The target is a DUF305 domain-containing protein from Caulifigura coniformis, and the site is a helical surface where small hydrophobic patches lie among glutamates, lysines and glutamines. An antibody Fv has to cover the nonpolar carbon while leaving each polar group with either a partner or access to water. Computation, not experiment, supplies every structure here and every verdict on whether a change helps, hurts or maintains binding.

Target sequence: MVKSMSEMNDMMAKHLGKKDPEFEKRFIDLMIPHHEGAVVMAQQALKEANRPELKKMAEEIIAAQEKEIEQLKKWRRDWYGQKQP

Starting design: VH: EVQLLESGGGLVQPGGSLRLSCAASGFTSNIHSINWVRQAPGKGLEWVSSISLALGSKYYADSLKGRFTISRDNSKNTLYLQMNSLRAEDTAVYYCARTQYLALDIWGQGTLVTVSS VL: QSVLTQPPSASGTPGQRVTISCTGTSSNAEHLSSMSWYQQLPGTAPKLLIYGDDERASGVPNRFSGSKSGTSASLAISGLRSEDFADYYCGTLDRNTLKWVFGGGTRLEIK

Computed backbone of the complex, before any changes:
């Protein structure tokens, strides 16, 4: 389990790659689904956890990550987007 | 732009059944929940049910569990509320609303359900 | 008894500031998530004003503000305008049951 997550992190770093004109676009495009995964994990923690401290942390994770997702989506539209066909 | 549109409301006799639909558009992610919230004439908001799009978990108000069922079609763009054994107190405008997990940030315009003889 | 209690009405005159309270009334108040506030203009669907206790939703003027201290939350509206005539609801998620709770609503009159 932890090994599989480590392998996914390594693949994300590889795909992000080095500086080029598309680097920032790749960062946004990789970071949004990564954040969404964290939100889903935190939602599961709210559902399944018993400890109030963990539930509170899960709630804080959801709040913070959702705000960052919205900011990343805004930048994606503003910097690289085109009007809806 | 995320939009929600309810349909399926109408006049129904007590004991009858009705299925409401919530058409969702503009969703780019499965991290949200969709809720049904109702409002009886002249009354406040009452949460009815929700479904987590990522987890598939379903939740119901205690007093309505067993009579109402929330579901989602395979296309993932329509949510349903199956209402059975309807009573006069179920008369309300029914809204669907999206959770950004901590708040209901997008609401539909509502569909009216009237339960009357 | 409702988990969240709001005054049934409030009033003010144009240009004034009004606050609407929302108070947890049960032993489960510590399990309630952050507060959100909704405006419902006559004949319309509710609209999100405030989330996360004090964050304004997109497009909401800064004369709307939220706060929370202990079991009590408040929506403040400064510079009242006739268009602020509406019903206002607080709402929150119960972290333990994952079910939503709303206050009973406050009808704001502009005199």
């Amino acid at each position: 389990m932890v090994k599989s997550m480590s392998e996914m992190n390594d693949m994300m770093a590889k795909h992000l790659g080095k500086k080029d004109p598309e680097f920032e676009k790749r960062f946004i495009d990789l970071m949004i689904p990564h954040h969404e995964g964290a939100v889903v994990m935190a939602q599961q923690a709210l559902k399944e956890a018993n400890r109030p401290e963990l539930k509170k942390m899960a709630e804080e994770i959801i709040a913070a990550q959702e705000k960052e997702i919205e900011q990343l989506k805004k930048w994606r539209r503003d910097w690289y987007g085109q009007k809806q066909p | 732009e995320v939009q929600l549109l309810e349909s399926g409301g109408g006049l129904v006799q007590p004991g009858g059944s009705l299925r409401l639909s919530c058409a969702a558009s503009g969703f780019t992610s499965n991290i949200h929940s969709i809720n049904w919230v109702r409002q009886a004439p002249g009354k406040g908001l009452e949460w009815v049910s929700s479904i987590s799009l990522a987890l598939g978990s379903k939740y119901y108000a205690d007093s309505l569990k067993g009579r109402f069922t929330i579901s989602r079609d395979n296309s993932k763009n329509t949510l349903y509320l199956q209402m059975n054994s309807l009573r006069a107190e179920d008369t309300a405008v029914y809204y669907c609303a999206r959770t950004q997990y901590l708040a209901l940030d997008i609401w539909g315009q509502g569909t009216l359900v009237t339960v009357s003889s | 008894q409702s988990v969240l209690t709001q005054p049934p009405s409030a009033s003010g005159t144009p240009g004034q500031r009004v606050t609407i309270s929302c108070t947890g009334t049960s032993s489960n108040a510590e399990h309630l998530s952050s507060m959100s506030w909704y405006q419902q203009l006559p004949g319309t669907a509710p609209k999100l004003l405030i989330y996360g206790d004090d964050e304004r939703a997109s497009g909401v003027p800064n004369r709307f503000s939220g706060s929370k201290s202990g079991t009590s939350a408040s929506l403040a509206i400064s510079g009242l305008r006739s268009e602020d005539f509406a019903d206002y609801y607080c709402g929150t998620l119960d972290r333990n049951t994952l079910k939503w709770v709303f206050g009973g609503g406050t009808r704001l009159e502009i005199k």

Heavy- and light-chain residues carry the prefixes H: and L:, and target residues carry none. Numbering is sequential along each chain. Each variant is made from and compared with the working design, the best so far, which changes only when a variant improves on it.

H:Y101S/L:Y51G is predicted to be neutral. In CDR-H3, serine gives up the tyrosine's packing against E66 but keeps the backbone hydrogen bond to it, and H:I31 gains contact with E66. The framework residue L:Y51 only grazes K67 before its removal. Neither ring appears essential in this setting.

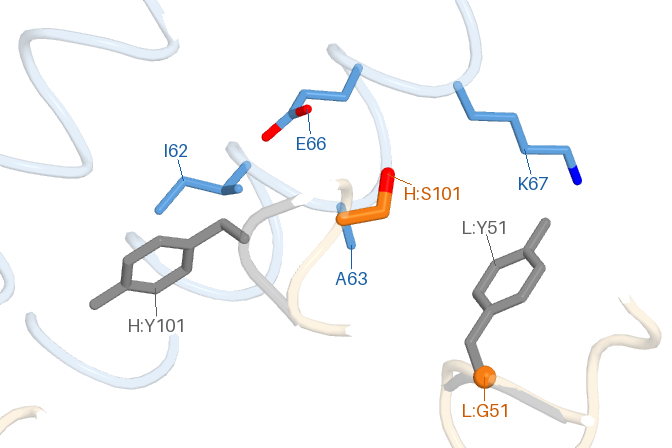
H:Y101S/L:Y51G near E66 and K67, with the old binder overlaid on the new pose; old side chains are gray, new ones orange and target residues blue. The close-ups each come from a single predicted structure, whose polar contacts are dashed; the text goes by what most predictions agree on, which may be fewer bonds.

H:Y59G/L:S33D is expected to reduce affinity sharply. The variant has no reliable pose, so its contacts are unknown. H:Y59 of CDR-H2 originally just brushes K47, while L:S33 of CDR-L1 hydrogen-bonds to E59. Aspartate could repel that glutamate, though the glycine may also loosen its loop.

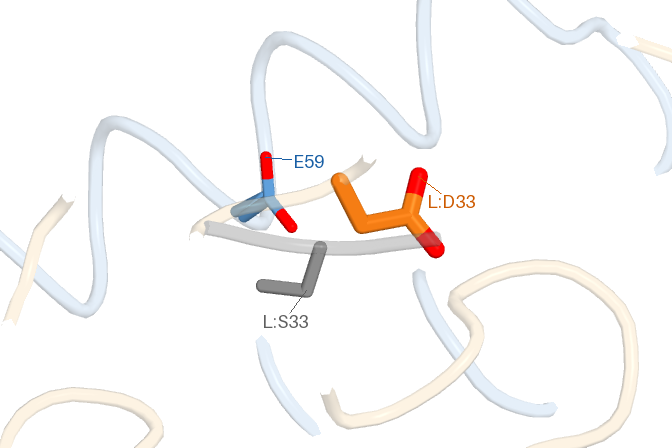
L:S33D beside E59.

H:S29H/H:A54Y is predicted to bind worse, and its placement is uncertain. It replaces a CDR-H1 serine that hydrogen-bonds to E36 and a CDR-H2 alanine that rests against V40. Either new ring might be too large for a spot fitted by a small side chain.

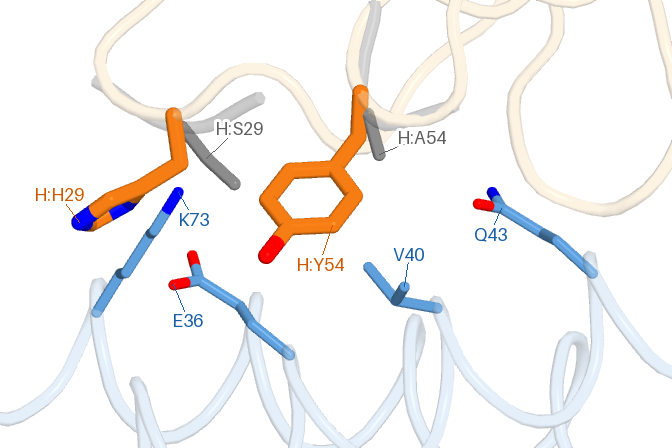
H:S29H/H:A54Y with E36, V40, Q43 and K73.

With H:T28E/H:Y59D, no change in affinity is expected. H:D59 forms a salt bridge with K47, and H:L55 gains contact with V40. However, H:S57 loses its hydrogen bond to K47, and H:E28 does not take over the threonine's bond to K73, despite its complementary charge. The gains and losses may simply cancel.

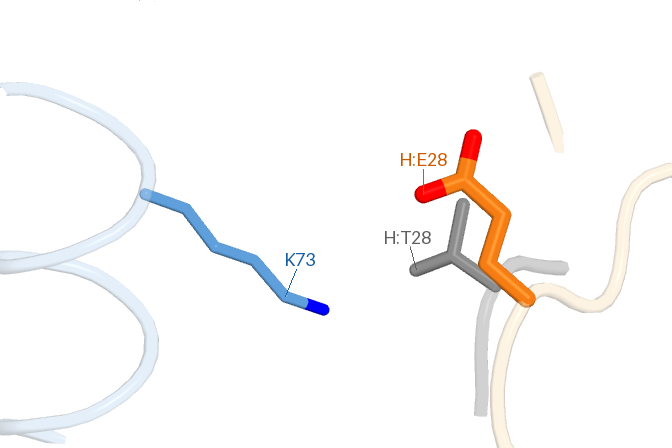
H:T28E beside K73.

H:S29T/H:Y101N is predicted to be deleterious. The mutations alter the hydrogen-bond partner of E36 and remove the ring lying against E66, and no convincing pose results. Since serine was tolerated at H:101, ring loss alone is an unlikely explanation. Asparagine itself or the branching of threonine could be responsible.

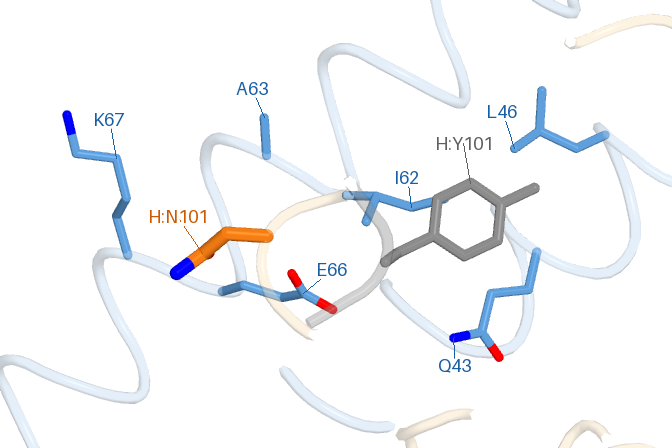
H:Y101N near E66 and K67, overlaid on the earlier design's pose.

For H:A54T/H:L55G, the prediction is much worse binding, with no dependable structure. In the working design, these CDR-H2 neighbors cover V40, Q43 and Q44. Glycine removes the leucine's nonpolar surface and threonine adds bulk and a hydroxyl near V40, so either could spoil the fit.

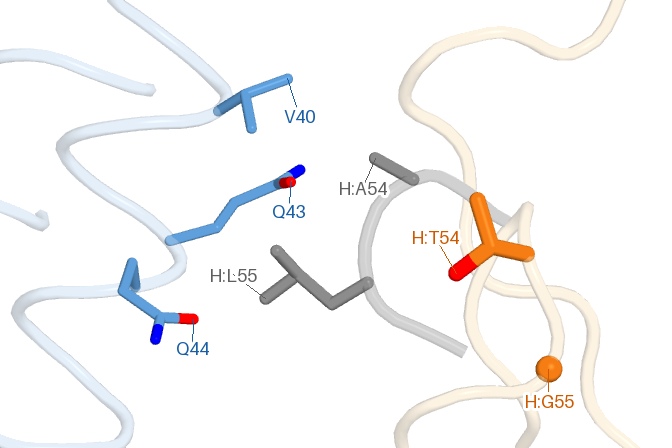
H:A54T/H:L55G with V40, Q43 and Q44, overlaid on the earlier design's pose.

H:A54M/L:L98Y is expected to reduce affinity greatly. Both mutations enlarge side chains that already meet the target: H:A54 at V40, and L:L98 of CDR-L3 at L46 and K47. Crowding is plausible, but the pose is too uncertain to locate it.

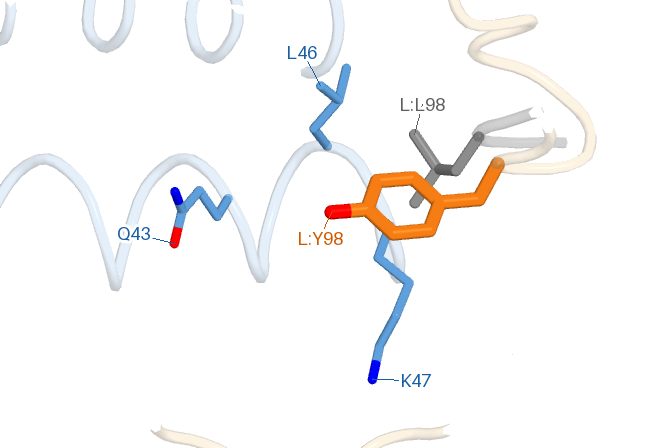
L:L98Y with Q43, L46 and K47.

L:S33H/L:L98S is predicted to bind worse and cannot be placed reliably. Histidine may not reproduce the short serine's hydrogen bond to E59. At L:98, serine offers little to replace leucine's hydrophobic contact with L46 and the aliphatic stem of K47.

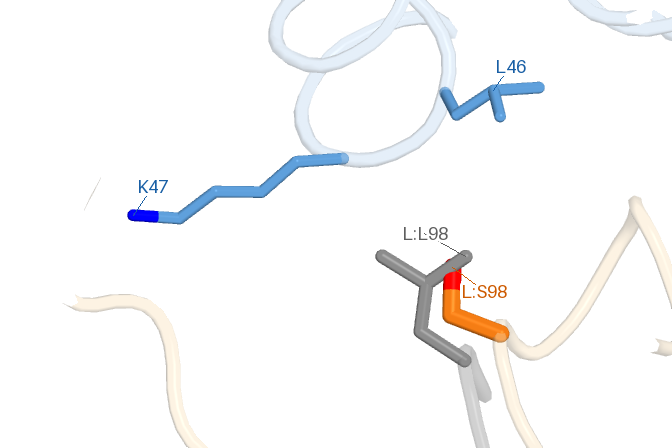
L:L98S beside L46 and K47.

H:Q100G/L:N96T is predicted to leave binding unchanged. The CDR-H3 glutamine only skims E66 and E70, and glycine still skims E66. In CDR-L3, threonine drops the asparagine's faint contact with K55. Neither original side chain seems to contribute much.

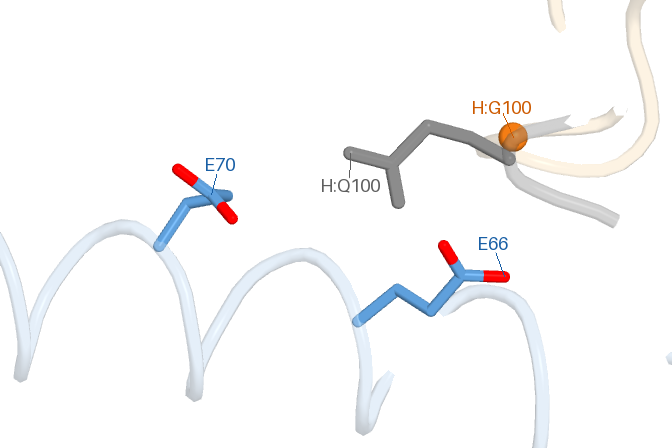
H:Q100G with E66 and E70.

L:R95L alone is predicted to be neutral. The CDR-L3 arginine lies along E59 and forms a salt bridge with it, whereas leucine settles against L46 and makes a backbone hydrogen bond to K55. These new contacts apparently compensate for the ion pair. The working design keeps its arginine.

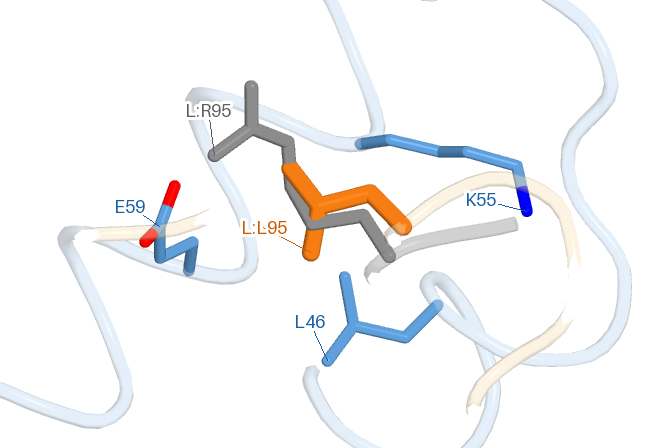
L:R95L with L46, K55 and E59.

H:Q100Y is expected to enhance affinity. Where glutamine hardly reaches the target, tyrosine lies against E66 and E70 and hydrogen-bonds to E70. This likely works because a glutamate presents both methylene groups for a ring to cover and a carboxylate to accept a hydrogen bond. The mutation enters the working design.

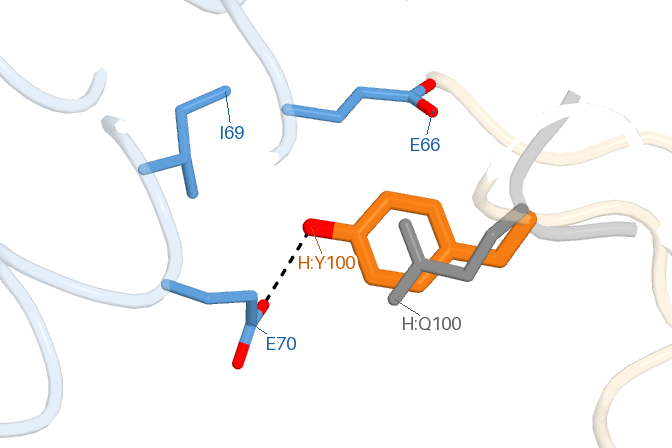
H:Q100Y with E66, I69 and E70.

H:Y100R/L:L98Y is predicted to be strongly deleterious. Arginine forms a salt bridge with E70 but loses the ring's packing against both glutamates. L:Y98 still meets L46 and K47, while nearby contacts shift: H:L55 trades Q43 for V40, and H:Y59 replaces H:S57 against K47. Lost ring packing may matter, but L:L98Y has now appeared in two large predicted losses and could account for much of this one.

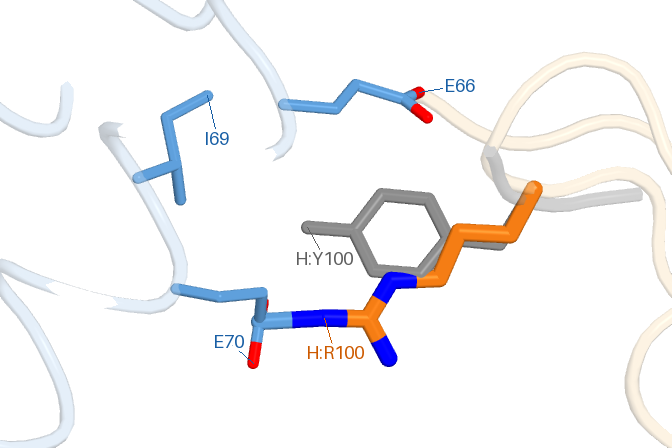
H:Y100R with E66, I69 and E70.

H:N30V/H:I31Y is predicted to bind far worse, with no trustworthy pose. In CDR-H1, H:N30 only brushes V40, but H:I31 nestles against E36 and V39 while its backbone bonds to Q43. Tyrosine may not fit there, although valine could also alter the loop.

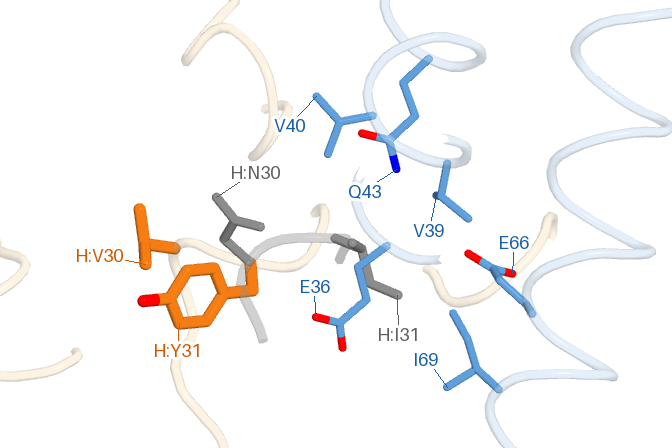
H:N30V/H:I31Y near E36, V39, V40 and Q43, overlaid on the earlier design's pose.

H:Y101F/L:S34R is predicted to be beneficial. Phenylalanine keeps the backbone bond to E66 and the packing against E66, K67 and E70 that tyrosine has by this stage, so the hydroxyl looks dispensable. In CDR-L1, arginine extends the serine's light contact with E59 to E60 and A63, and H:L102 gains contact with A63. A positive charge may suit this acidic stretch, but no salt bridge appears and the contacts do not single out either mutation. Both are carried forward.

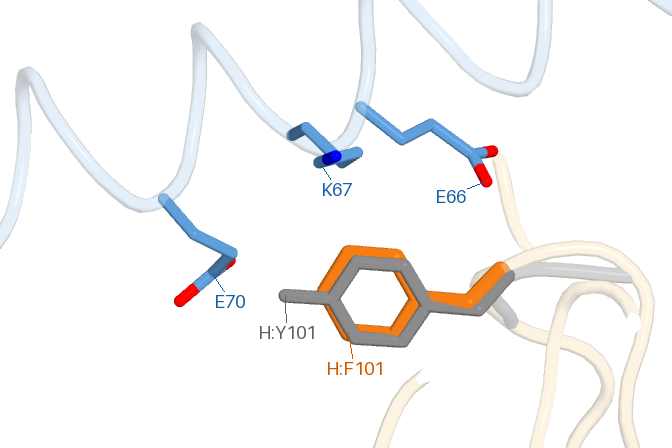
H:Y101F with E66, K67 and E70.

L:E55K is expected to reduce affinity. The CDR-L2 glutamate forms a salt bridge with K67, whereas lysine brings a like charge and finds no stable partner. H:F101 also loses contact with K67, and H:L102 with A63, suggesting that the ion pair helps seat the neighboring CDR-H3.

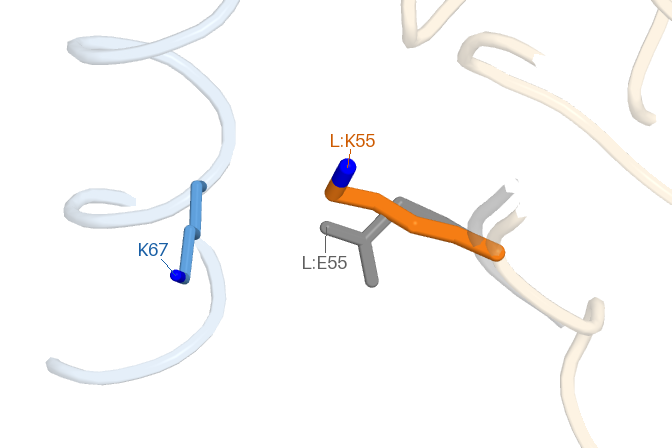
L:E55K beside K67.

H:S52N/L:R95L is predicted to bind better, and both mutations join the working design. In CDR-H2, the longer asparagine hydrogen-bonds to Q43, which serine scarcely reaches. L:L95 keeps the contacts that arginine now makes with L46 and E59, and exchanges the salt bridge for a backbone bond to K55. The gain comes despite the loss of hydrogen bonds from H:S29 to E36 and from H:S57 to K47. The earlier neutral result for L:R95L points toward H:N52, but that was in a different background and H:S52N is not tested alone.

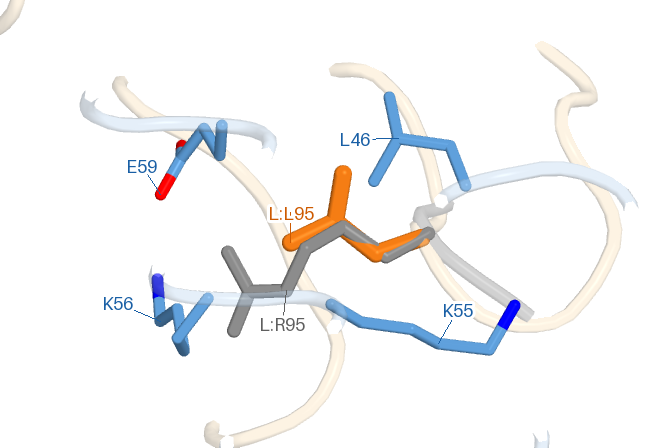
L:R95L with L46, K55, K56 and E59.

A large drop in affinity is expected for L:R34G/L:L98R, whose pose is unresolved. L:R34 bonds to E59 through its backbone, an arrangement that flexible glycine might destabilize. Arginine at L:98 replaces the leucine against L46 and K47 and could bring a positive charge close to that lysine.

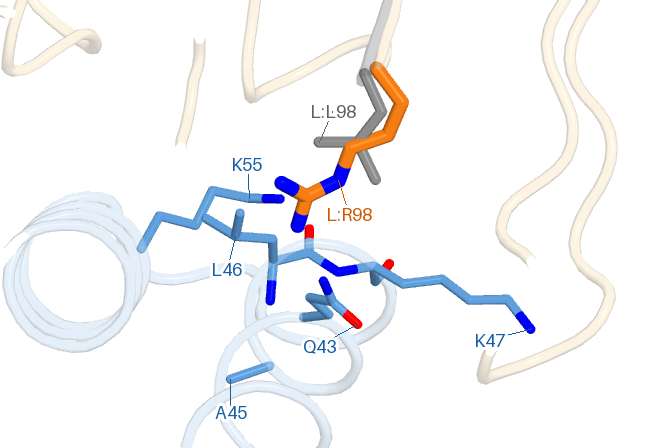
L:L98R near L46, K47 and K55, overlaid on the earlier design's pose.

H:I31S is predicted to be deleterious. The backbone hydrogen bond to Q43 survives, but the packing against E36 and V39 disappears. With only this residue changed, the result suggests that the isoleucine's hydrophobic bulk matters in its own right.

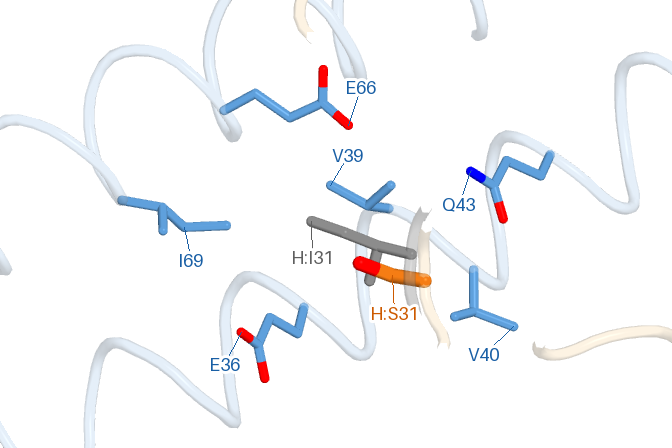
H:I31S with E36, V39, V40 and Q43.

The best design overall carries H:S52N/H:Q100Y/H:Y101F/L:S34R/L:R95L. It is predicted to bind far better than the starting design, with moderate confidence in the modelled interface.

Final design: VH: EVQLLESGGGLVQPGGSLRLSCAASGFTSNIHSINWVRQAPGKGLEWVSSINLALGSKYYADSLKGRFTISRDNSKNTLYLQMNSLRAEDTAVYYCARTYFLALDIWGQGTLVTVSS VL: QSVLTQPPSASGTPGQRVTISCTGTSSNAEHLSRMSWYQQLPGTAPKLLIYGDDERASGVPNRFSGSKSGTSASLAISGLRSEDFADYYCGTLDLNTLKWVFGGGTRLEIK

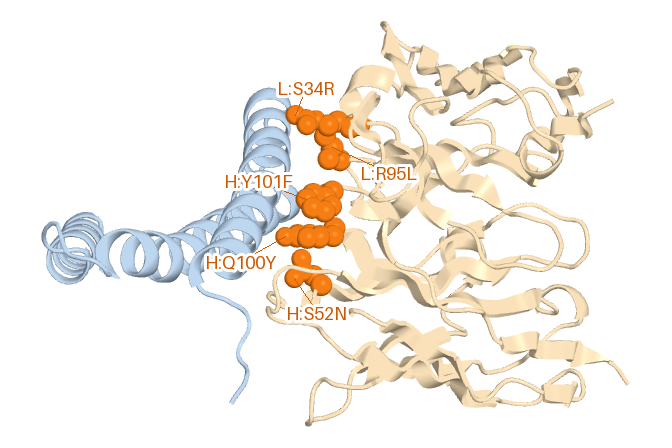
The final complex, with the target in pale blue, the binder in pale orange and side chains that differ from the start as orange spheres.

The predictions favor a binder that covers the carbon stems of this target's charged residues and adds a few well-placed polar bonds. Single mutations give the clearest support to tyrosine at H:100 against E66 and E70, a hydrophobic side chain such as isoleucine at H:31 against E36 and V39, and an acidic residue at L:55 opposite K67.

The remaining preferences are less certain because they rest mostly on paired mutations. The models favor a small residue at H:54 against V40, leucine at H:55 over V40, Q43 and Q44, and leucine at L:98 against L46 and K47. Around Q43 they favor asparagine at H:52, and around E59 serine at L:33 and arginine at L:34, with leucine tolerated at L:95. H:F101 and the unvaried H:L102 complete the cover from E59 to E70.

The predictions weigh against lysine opposite K67, serine at H:31 and, more tentatively, larger residues at H:31 or H:54, an acid at L:33 and replacement of L:L98. A new salt bridge is not enough on its own to recommend a variant, since those made to K47 and E70 come with no predicted gain.